# Shaping a minibinder for a Perkinsus metaxin-type protein

The target is a metaxin glutathione S-transferase domain-containing protein from Perkinsus, or possibly one domain of it.

Target sequence: MLSDKYGKDLDADLSLEQRAMSIAVQRMVEEHTYFLTLADMALQDGAFEVLNKKLMNLPTVARWIFPTFLLRSFKAILNGQGIGRLPEVDRKRRMKEDIEALSIILGEKKYLVNDDKPSTIDATVFGYLWSNFDTDSEFTKYMSCCTESEKYDNLMAYYTRMREMMLKSHDKWAIKA

Starting design: SSERLRSFERRVLEARIEAMAAFFDRASANSDDPLFAGLSFDDFSPEEREQLAREYGELFPPFDHYVEILREVLQ

Folding the sequences together gives this model.
Amino acid sequence: MLSDKYGKDLDADLSLEQRAMSIAVQRMVEEHTYFLTLADMALQDGAFEVLNKKLMNLPTVARWIFPTFLLRSFKAILNGQGIGRLPEVDRKRRMKEDIEALSIILGEKKYLVNDDKPSTIDATVFGYLWSNFDTDSEFTKYMSCCTESEKYDNLMAYYTRMREMMLKSHDKWAIKA
Amino acid sequence: SSERLRSFERRVLEARIEAMAAFFDRASANSDDPLFAGLSFDDFSPEEREQLAREYGELFPPFDHYVEILREVLQ
């Protein structure tokens, strides 16, 4: 609340139509697309082994307790939310549709709803995409978000632009090396 | 090497730790399994929490923090 009072409103210059599109995309990404990613990780065959392998350097108790707890919790969440009750083929199709929708909405613009400068929705979509792409390269091949996004040149260019912008002042050594 | 990660990645990592702690507390409080019911993310060492956030952080996207980071970048 106080930070909003003193911070720049990223959405101040948006038209009503741009605000409406931002809300629609925000709901799709945060309430649908993200859960499809969660299902890719938690409901795949061998999910325990994949998660356990990520913790190879931790004590044995942490390597077994944390993945078990995490998987039980995510499976319950996915079932309650609804995506966990869908067949895998339907989840993969929905990921294709969500990513295609993002590419179409972006079109030839530099940013999702405003051609000239980023707004709140660009932070949301970038945060989602970066979370999927920031994973070890061996795991990105299991993330249907990454596989589908790479099919769209405009979306990948958008991701690269946003990544450079978000990391430029604070992570430039990691990017340029 | 936290000095080299002075901004975006460190901000995201700290936000992921916070999100995982909140998730962990909520999930354990709702669990009827005695193994999990008393479990707290704060029972892990700071080093363990950081590694868990690096390895699983993609599952806990801190959407509000990305908005704050973008706001700062455009300043």

The 75-residue binder has three helices, and all meet the target. Phe23 in the first and Tyr56 in the second lie on a greasy surface that includes target Phe66, Leu70 and Phe74. The third sets Phe63 against target Tyr128 and Tyr66 against target Trp130.

All structures and binding effects here come from computation, not measurement. Each variant makes swaps in the best binder so far, called the parent sequence, and only improvements are carried forward.

## Phe24→Trp/Phe41→Ile/Phe63→Met/Val73→Met

With these swaps, predicted binding deteriorates sharply relative to the parent sequence. Met63 gives up the old ring's place against target Glu30, Thr124 and Tyr128 and touches Tyr34 instead. Trp24 keeps its partners, Met73 adds some, and position 41 hardly participates, so Met63 is the likeliest cause.

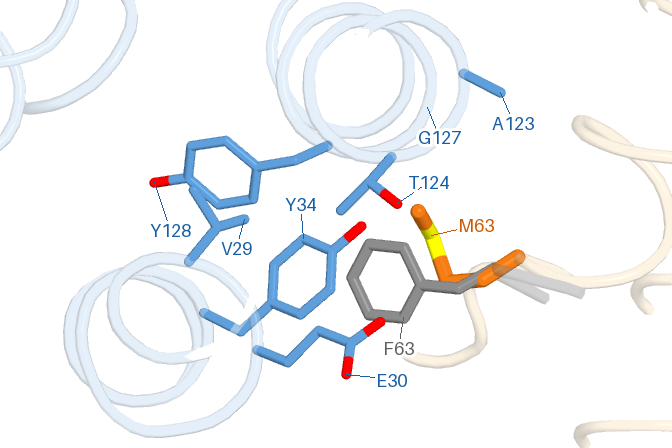
Phe63→Met near target Glu30, Tyr34 and Tyr128, with the old side chain gray, the new one orange and target residues blue. The close-ups each come from a single predicted structure, whose polar contacts are dashed; some don't hold up in repeat predictions, and the text doesn't count them.

## Phe24→Met/Phe44→His/Tyr56→Phe/Gln75→Arg

Swap these in and the design ends up a far weaker predicted binder. The original Phe24, Phe44 and Tyr56 all touch target Phe66, so disturbing that aromatic cluster may be costly. The variant cannot be placed reliably, however, leaving its contacts unknown.

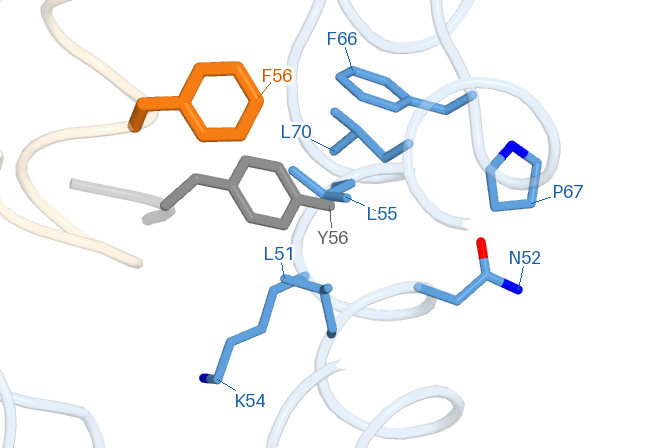
Tyr56→Phe near target Leu51, Leu55 and Phe66.

## Arg71→Leu

Following Arg71→Leu, the target should be bound about as well as by the parent sequence, according to the prediction. Arginine's hydrogen bond to the backbone of target Lys8 disappears, while leucine settles against target Tyr6, Asp9 and Leu10. The new packing may offset the lost bond.

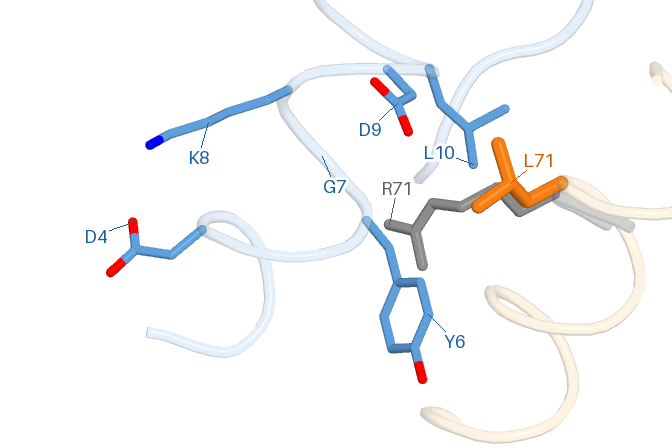
Arg71→Leu beside target Tyr6, Lys8 and Leu10.

## Glu55→Ser/Tyr56→Phe/Arg71→Ile/Leu74→Arg

Here four swaps are examined, and computed binding is diminished. Ser55 and Phe56 lose hydrogen bonds to the target backbone at Lys54 and Leu51, while Ile71 sits much as leucine does. Arg74 gains backbone hydrogen bonds but brings its positive charge near target Lys117. Both lost bonds and repulsion could contribute.

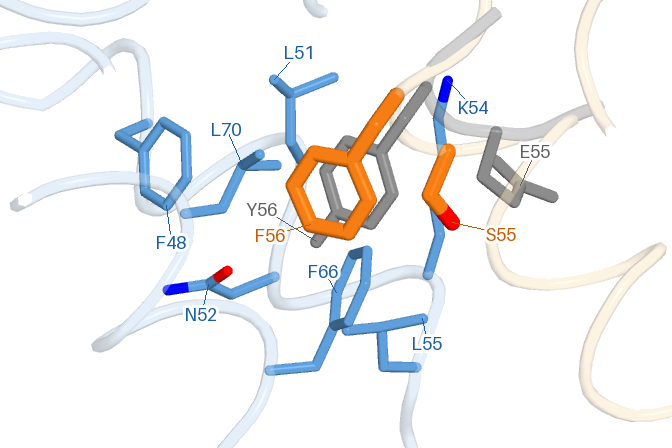
Tyr56→Phe and Glu55→Ser with target Leu51, Lys54 and Phe66.

## Phe8→Tyr/Phe44→Leu/Tyr56→Leu/Phe60→Lys

This set is predicted to render the binder far less potent. Lys60 abandons target Leu70 and Phe74, an oily patch ill suited to a charge. Leu56 no longer reaches target Leu55 or Phe66, and Tyr8 loses target Phe126, so the damage may be shared.

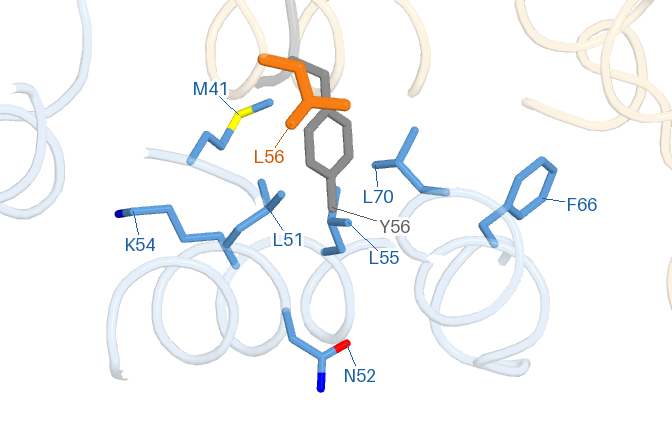
Tyr56→Leu among target Leu51, Leu55, Phe66 and Leu70.

## Glu48→Lys/Phe63→Met/Tyr66→Ser/Gln75→Arg

For this variant, modelled binding deteriorates greatly. No dependable bound arrangement emerges, so any explanation is tentative. The swaps remove two rings that cover the target helix running through Ala123 and Tyr128, plausibly loosening the binder's third helix.

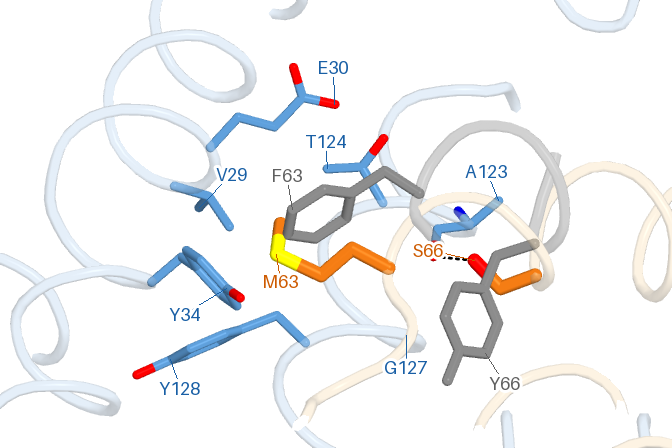
Phe63→Met and Tyr66→Ser near target Ala123, Gly127 and Tyr128.

## Met20→Tyr

Swap in Tyr20 and the binder ends up weaker in the prediction. Both side chains touch target Phe66, but binder Phe60 loses target Leu70, and binder Tyr56 and Arg71 lose their hydrogen bonds to the target backbone. A rigid ring replacing flexible methionine may shift the wider fit.

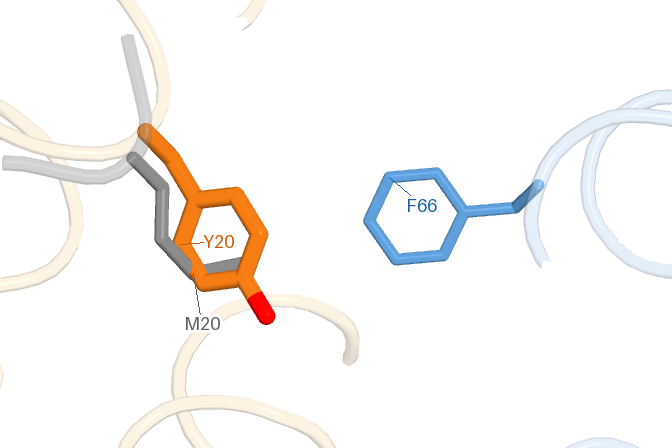
Met20→Tyr beside target Phe66.

## Ser7→Asp

Following Ser7→Asp, the target is expected to be bound about as well as before. Aspartate stays against target His170 and adds a hydrogen bond to the backbone of Ala174. Such a bond may earn little because it replaces bonds to water.

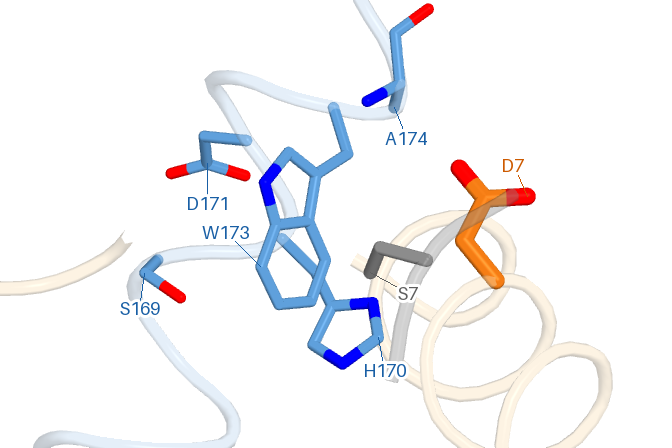
Ser7→Asp with target His170 and Ala174.

## Glu58→Phe

Here the swap is Glu58→Phe, and predicted binding is enhanced. Glutamate's salt bridge to target Lys54 gives way to a ring nestled among target Met41, Ser131, Thr135, Phe139 and Met143. This largely nonpolar pocket seems to suit phenylalanine better than an acid. The variant becomes the parent sequence.

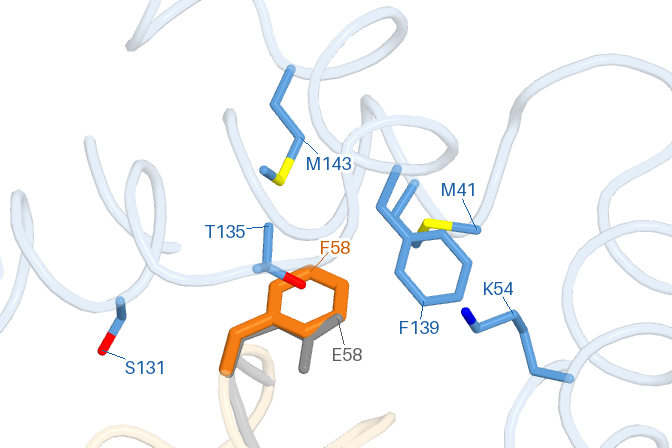
Glu58→Phe among target Met41, Lys54, Phe139 and Met143.

## Phe58→Gln/Phe60→Leu/Tyr66→Thr/Leu74→Tyr

These swaps are expected to leave the binder far less potent than the parent sequence. Gln58 hydrogen-bonds to target Thr135 but loses Phe139 and Met143, while Leu60 lets go of target Leu70. Thr66 offers target Ala123 and Gly127 a smaller surface. Removing three rings together probably costs too much packing.

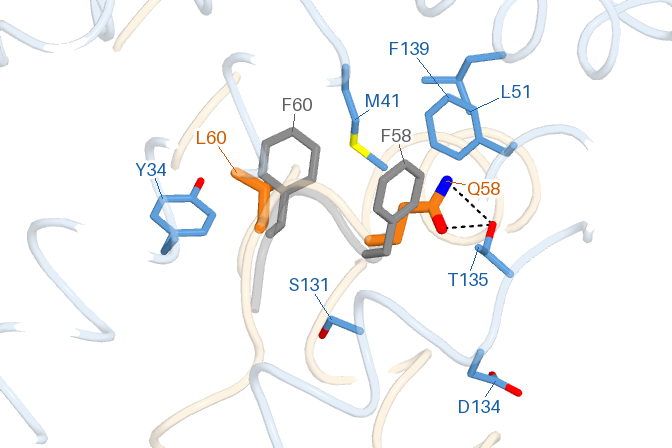
Phe58→Gln and Phe60→Leu near target Tyr34, Met41 and Thr135.

## Phe60→Leu

With Phe60→Leu alone, computed binding deteriorates. Phenylalanine spans target Leu70 and Phe74, whereas leucine reaches only Phe74. Both side chains are hydrophobic, which suggests that the ring's size and shape matter here.

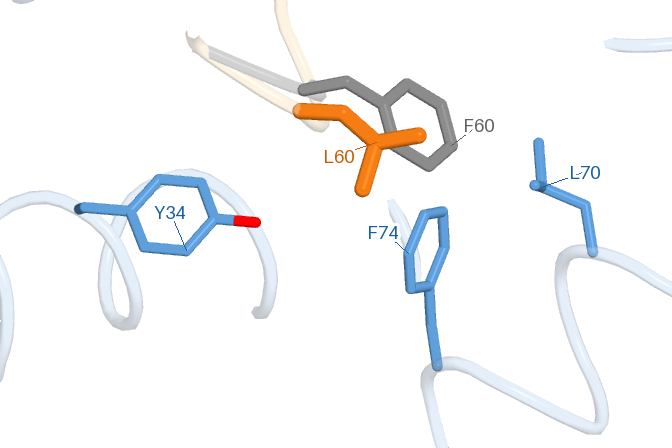
Phe60→Leu with target Tyr34, Leu70 and Phe74.

## Phe58→Lys

Swap in Lys58 and the design is predicted to bind much like the parent sequence. Lysine leaves target Met41, Phe139 and Met143 but hydrogen-bonds to Thr135. The earlier gain may therefore owe as much to removing glutamate's negative charge as to adding a ring. Phe58 stays.

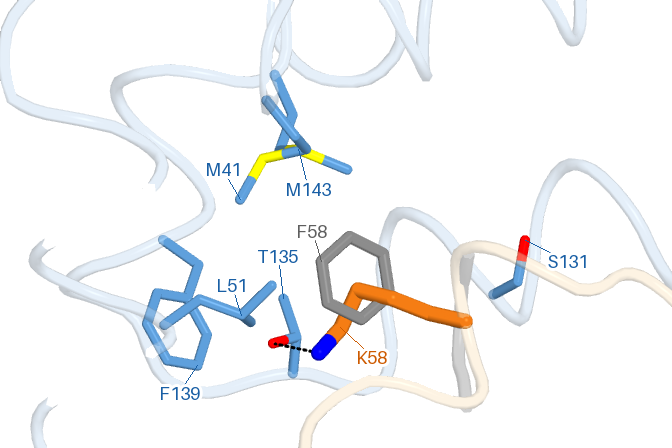
Phe58→Lys near target Ser131, Thr135 and Phe139.

## Ser28→Phe

Following Ser28→Phe, the modelled hold on the target is about the same. The ring rests on target Phe69, which serine only grazes, but binder Phe36, Leu39 and Leu52 each lose a contact. Gain and losses appear to cancel.

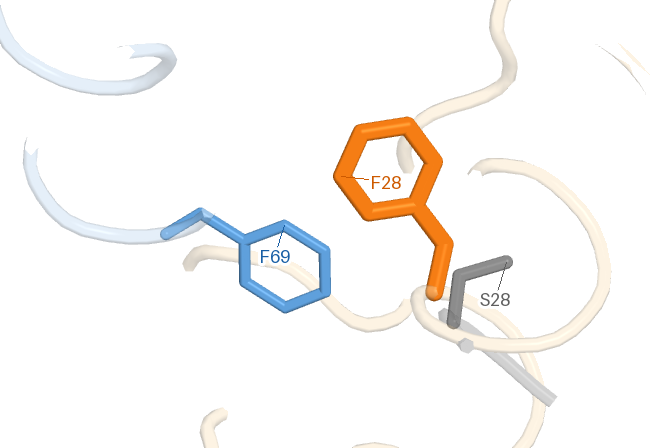
Ser28→Phe beside target Phe69.

## Phe24→Tyr/Ser28→Ala/Gln51→Arg/Ile69→Leu

Here four swaps come together, and computed binding is enhanced. Tyr24 retains target Phe66 and Phe69, and Ala28 adds a small nonpolar contact with the latter, while Arg51 only skims the target. Leu69 shifts from target Met166 to His170, hydrogen-bonding through its own backbone, and binder Glu72 joins it there. No single swap can take the credit, and all four enter the parent sequence.

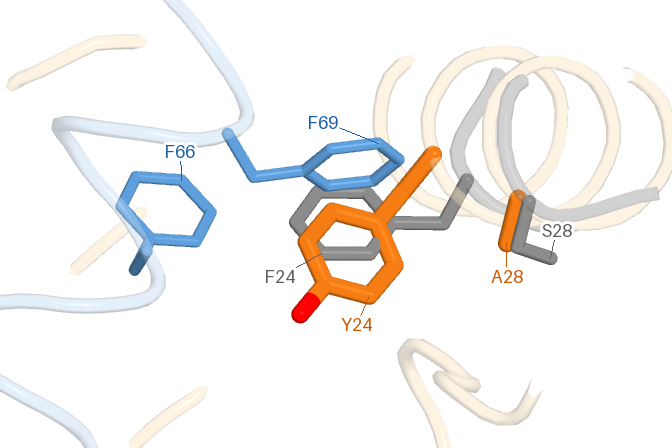
Phe24→Tyr and Ser28→Ala with target Phe66 and Phe69.

## Arg16→Ser/Leu39→Phe/Phe63→Ile/Leu69→Thr

This combination is predicted to make the binder less potent. Phe39 trades target Ile65 and Phe69 for Val61, Ile63 loses target Val29 and Glu30, and Thr69 leaves target His170 for Met166. Any of these shifts could be responsible.

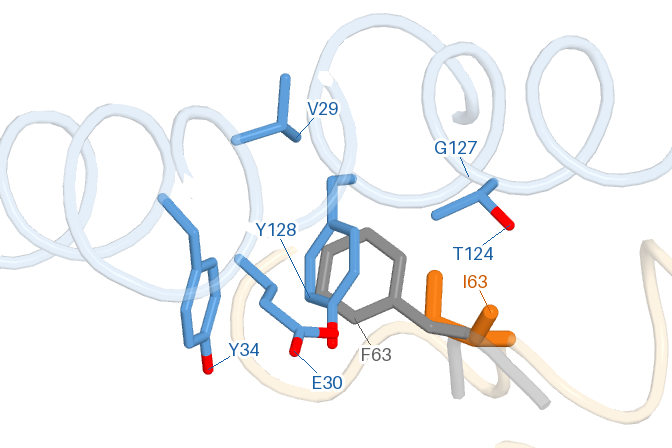
Phe63→Ile among target Val29, Glu30, Thr124 and Tyr128.

## Tyr24→Val

With Tyr24→Val, predicted binding persists essentially unchanged. Valine still touches target Phe66 and Phe69, and binder Phe36 picks up target Ile65 and Thr68. A ring seems optional at position 24, though the parent sequence keeps tyrosine.

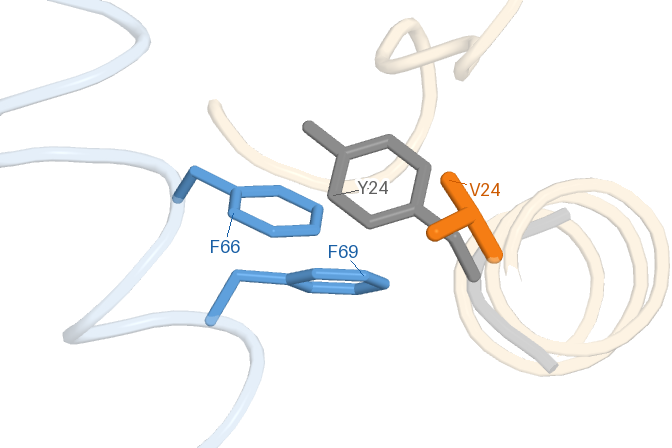
Tyr24→Val beside target Phe66 and Phe69.

## Arg6→Ala/Ser7→Phe/Phe23→Met/Tyr56→Gln

Swap these in and the computed binding ends up far weaker. Met23 loses target Leu70 and Ser73. Gln56 keeps only target Leu51, where tyrosine also reaches Phe48, Leu55, Phe66 and Leu70 and hydrogen-bonds to Asn52. Thinning this hydrophobic core probably outweighs Phe7's new contact with target Trp173.

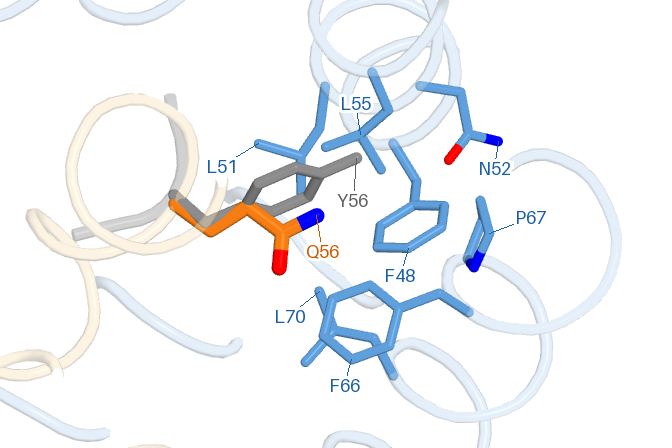
Tyr56→Gln among target Phe48, Leu51, Asn52 and Phe66.

## Glu9→Tyr

Following Glu9→Tyr, the target is expected to be bound worse than by the parent sequence. The swap removes a negative charge near target Asp134 and reaches target Leu167, Lys172 and Trp173. However, binder Phe8 loses target Phe126, Trp130 and His170, suggesting that the new ring pulls its neighbour out of place.

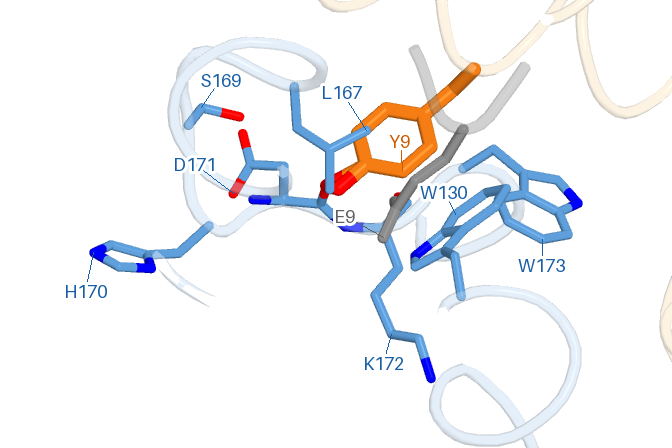
Glu9→Tyr near target Trp130, Leu167 and Trp173.

## The resulting design

The best design carries Phe24→Tyr/Ser28→Ala/Gln51→Arg/Glu58→Phe/Ile69→Leu. It is predicted to bind far better than the start, with a confidently modelled interface.

Final sequence: SSERLRSFERRVLEARIEAMAAFYDRAAANSDDPLFAGLSFDDFSPEERERLAREYGFLFPPFDHYVELLREVLQ

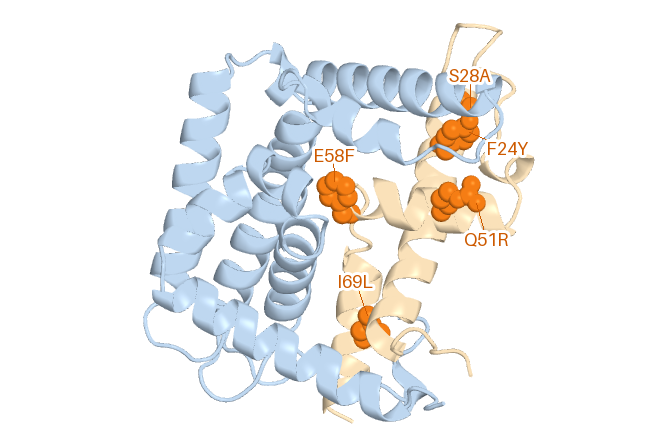
The final complex, with the target pale blue, the binder pale orange and side chains that differ from the start as orange spheres.

## What this target wants

The predictions favor broad hydrophobic coverage built on aromatic rings. Binder Phe23, Tyr56 and Phe60 surround target Leu70, Phe63 and Tyr66 cover the target helix around Gly127, and Phe8 rests by target Phe126 and Trp130. The case for a ring is clearest at position 60, since the others are replaced only in groups.

At binder position 58, the predictions favor phenylalanine or lysine over glutamate. Position 24 accepts tyrosine or valine, and positions 7, 28 and 71 also tolerate change. Leu69 against target His170 belongs to a favorable set, though its own share is unknown.

The swaps to avoid appear to be those that shrink the central rings or make them polar, and those that add bulk at binder positions 9 or 20, where a new ring comes at the expense of existing contacts.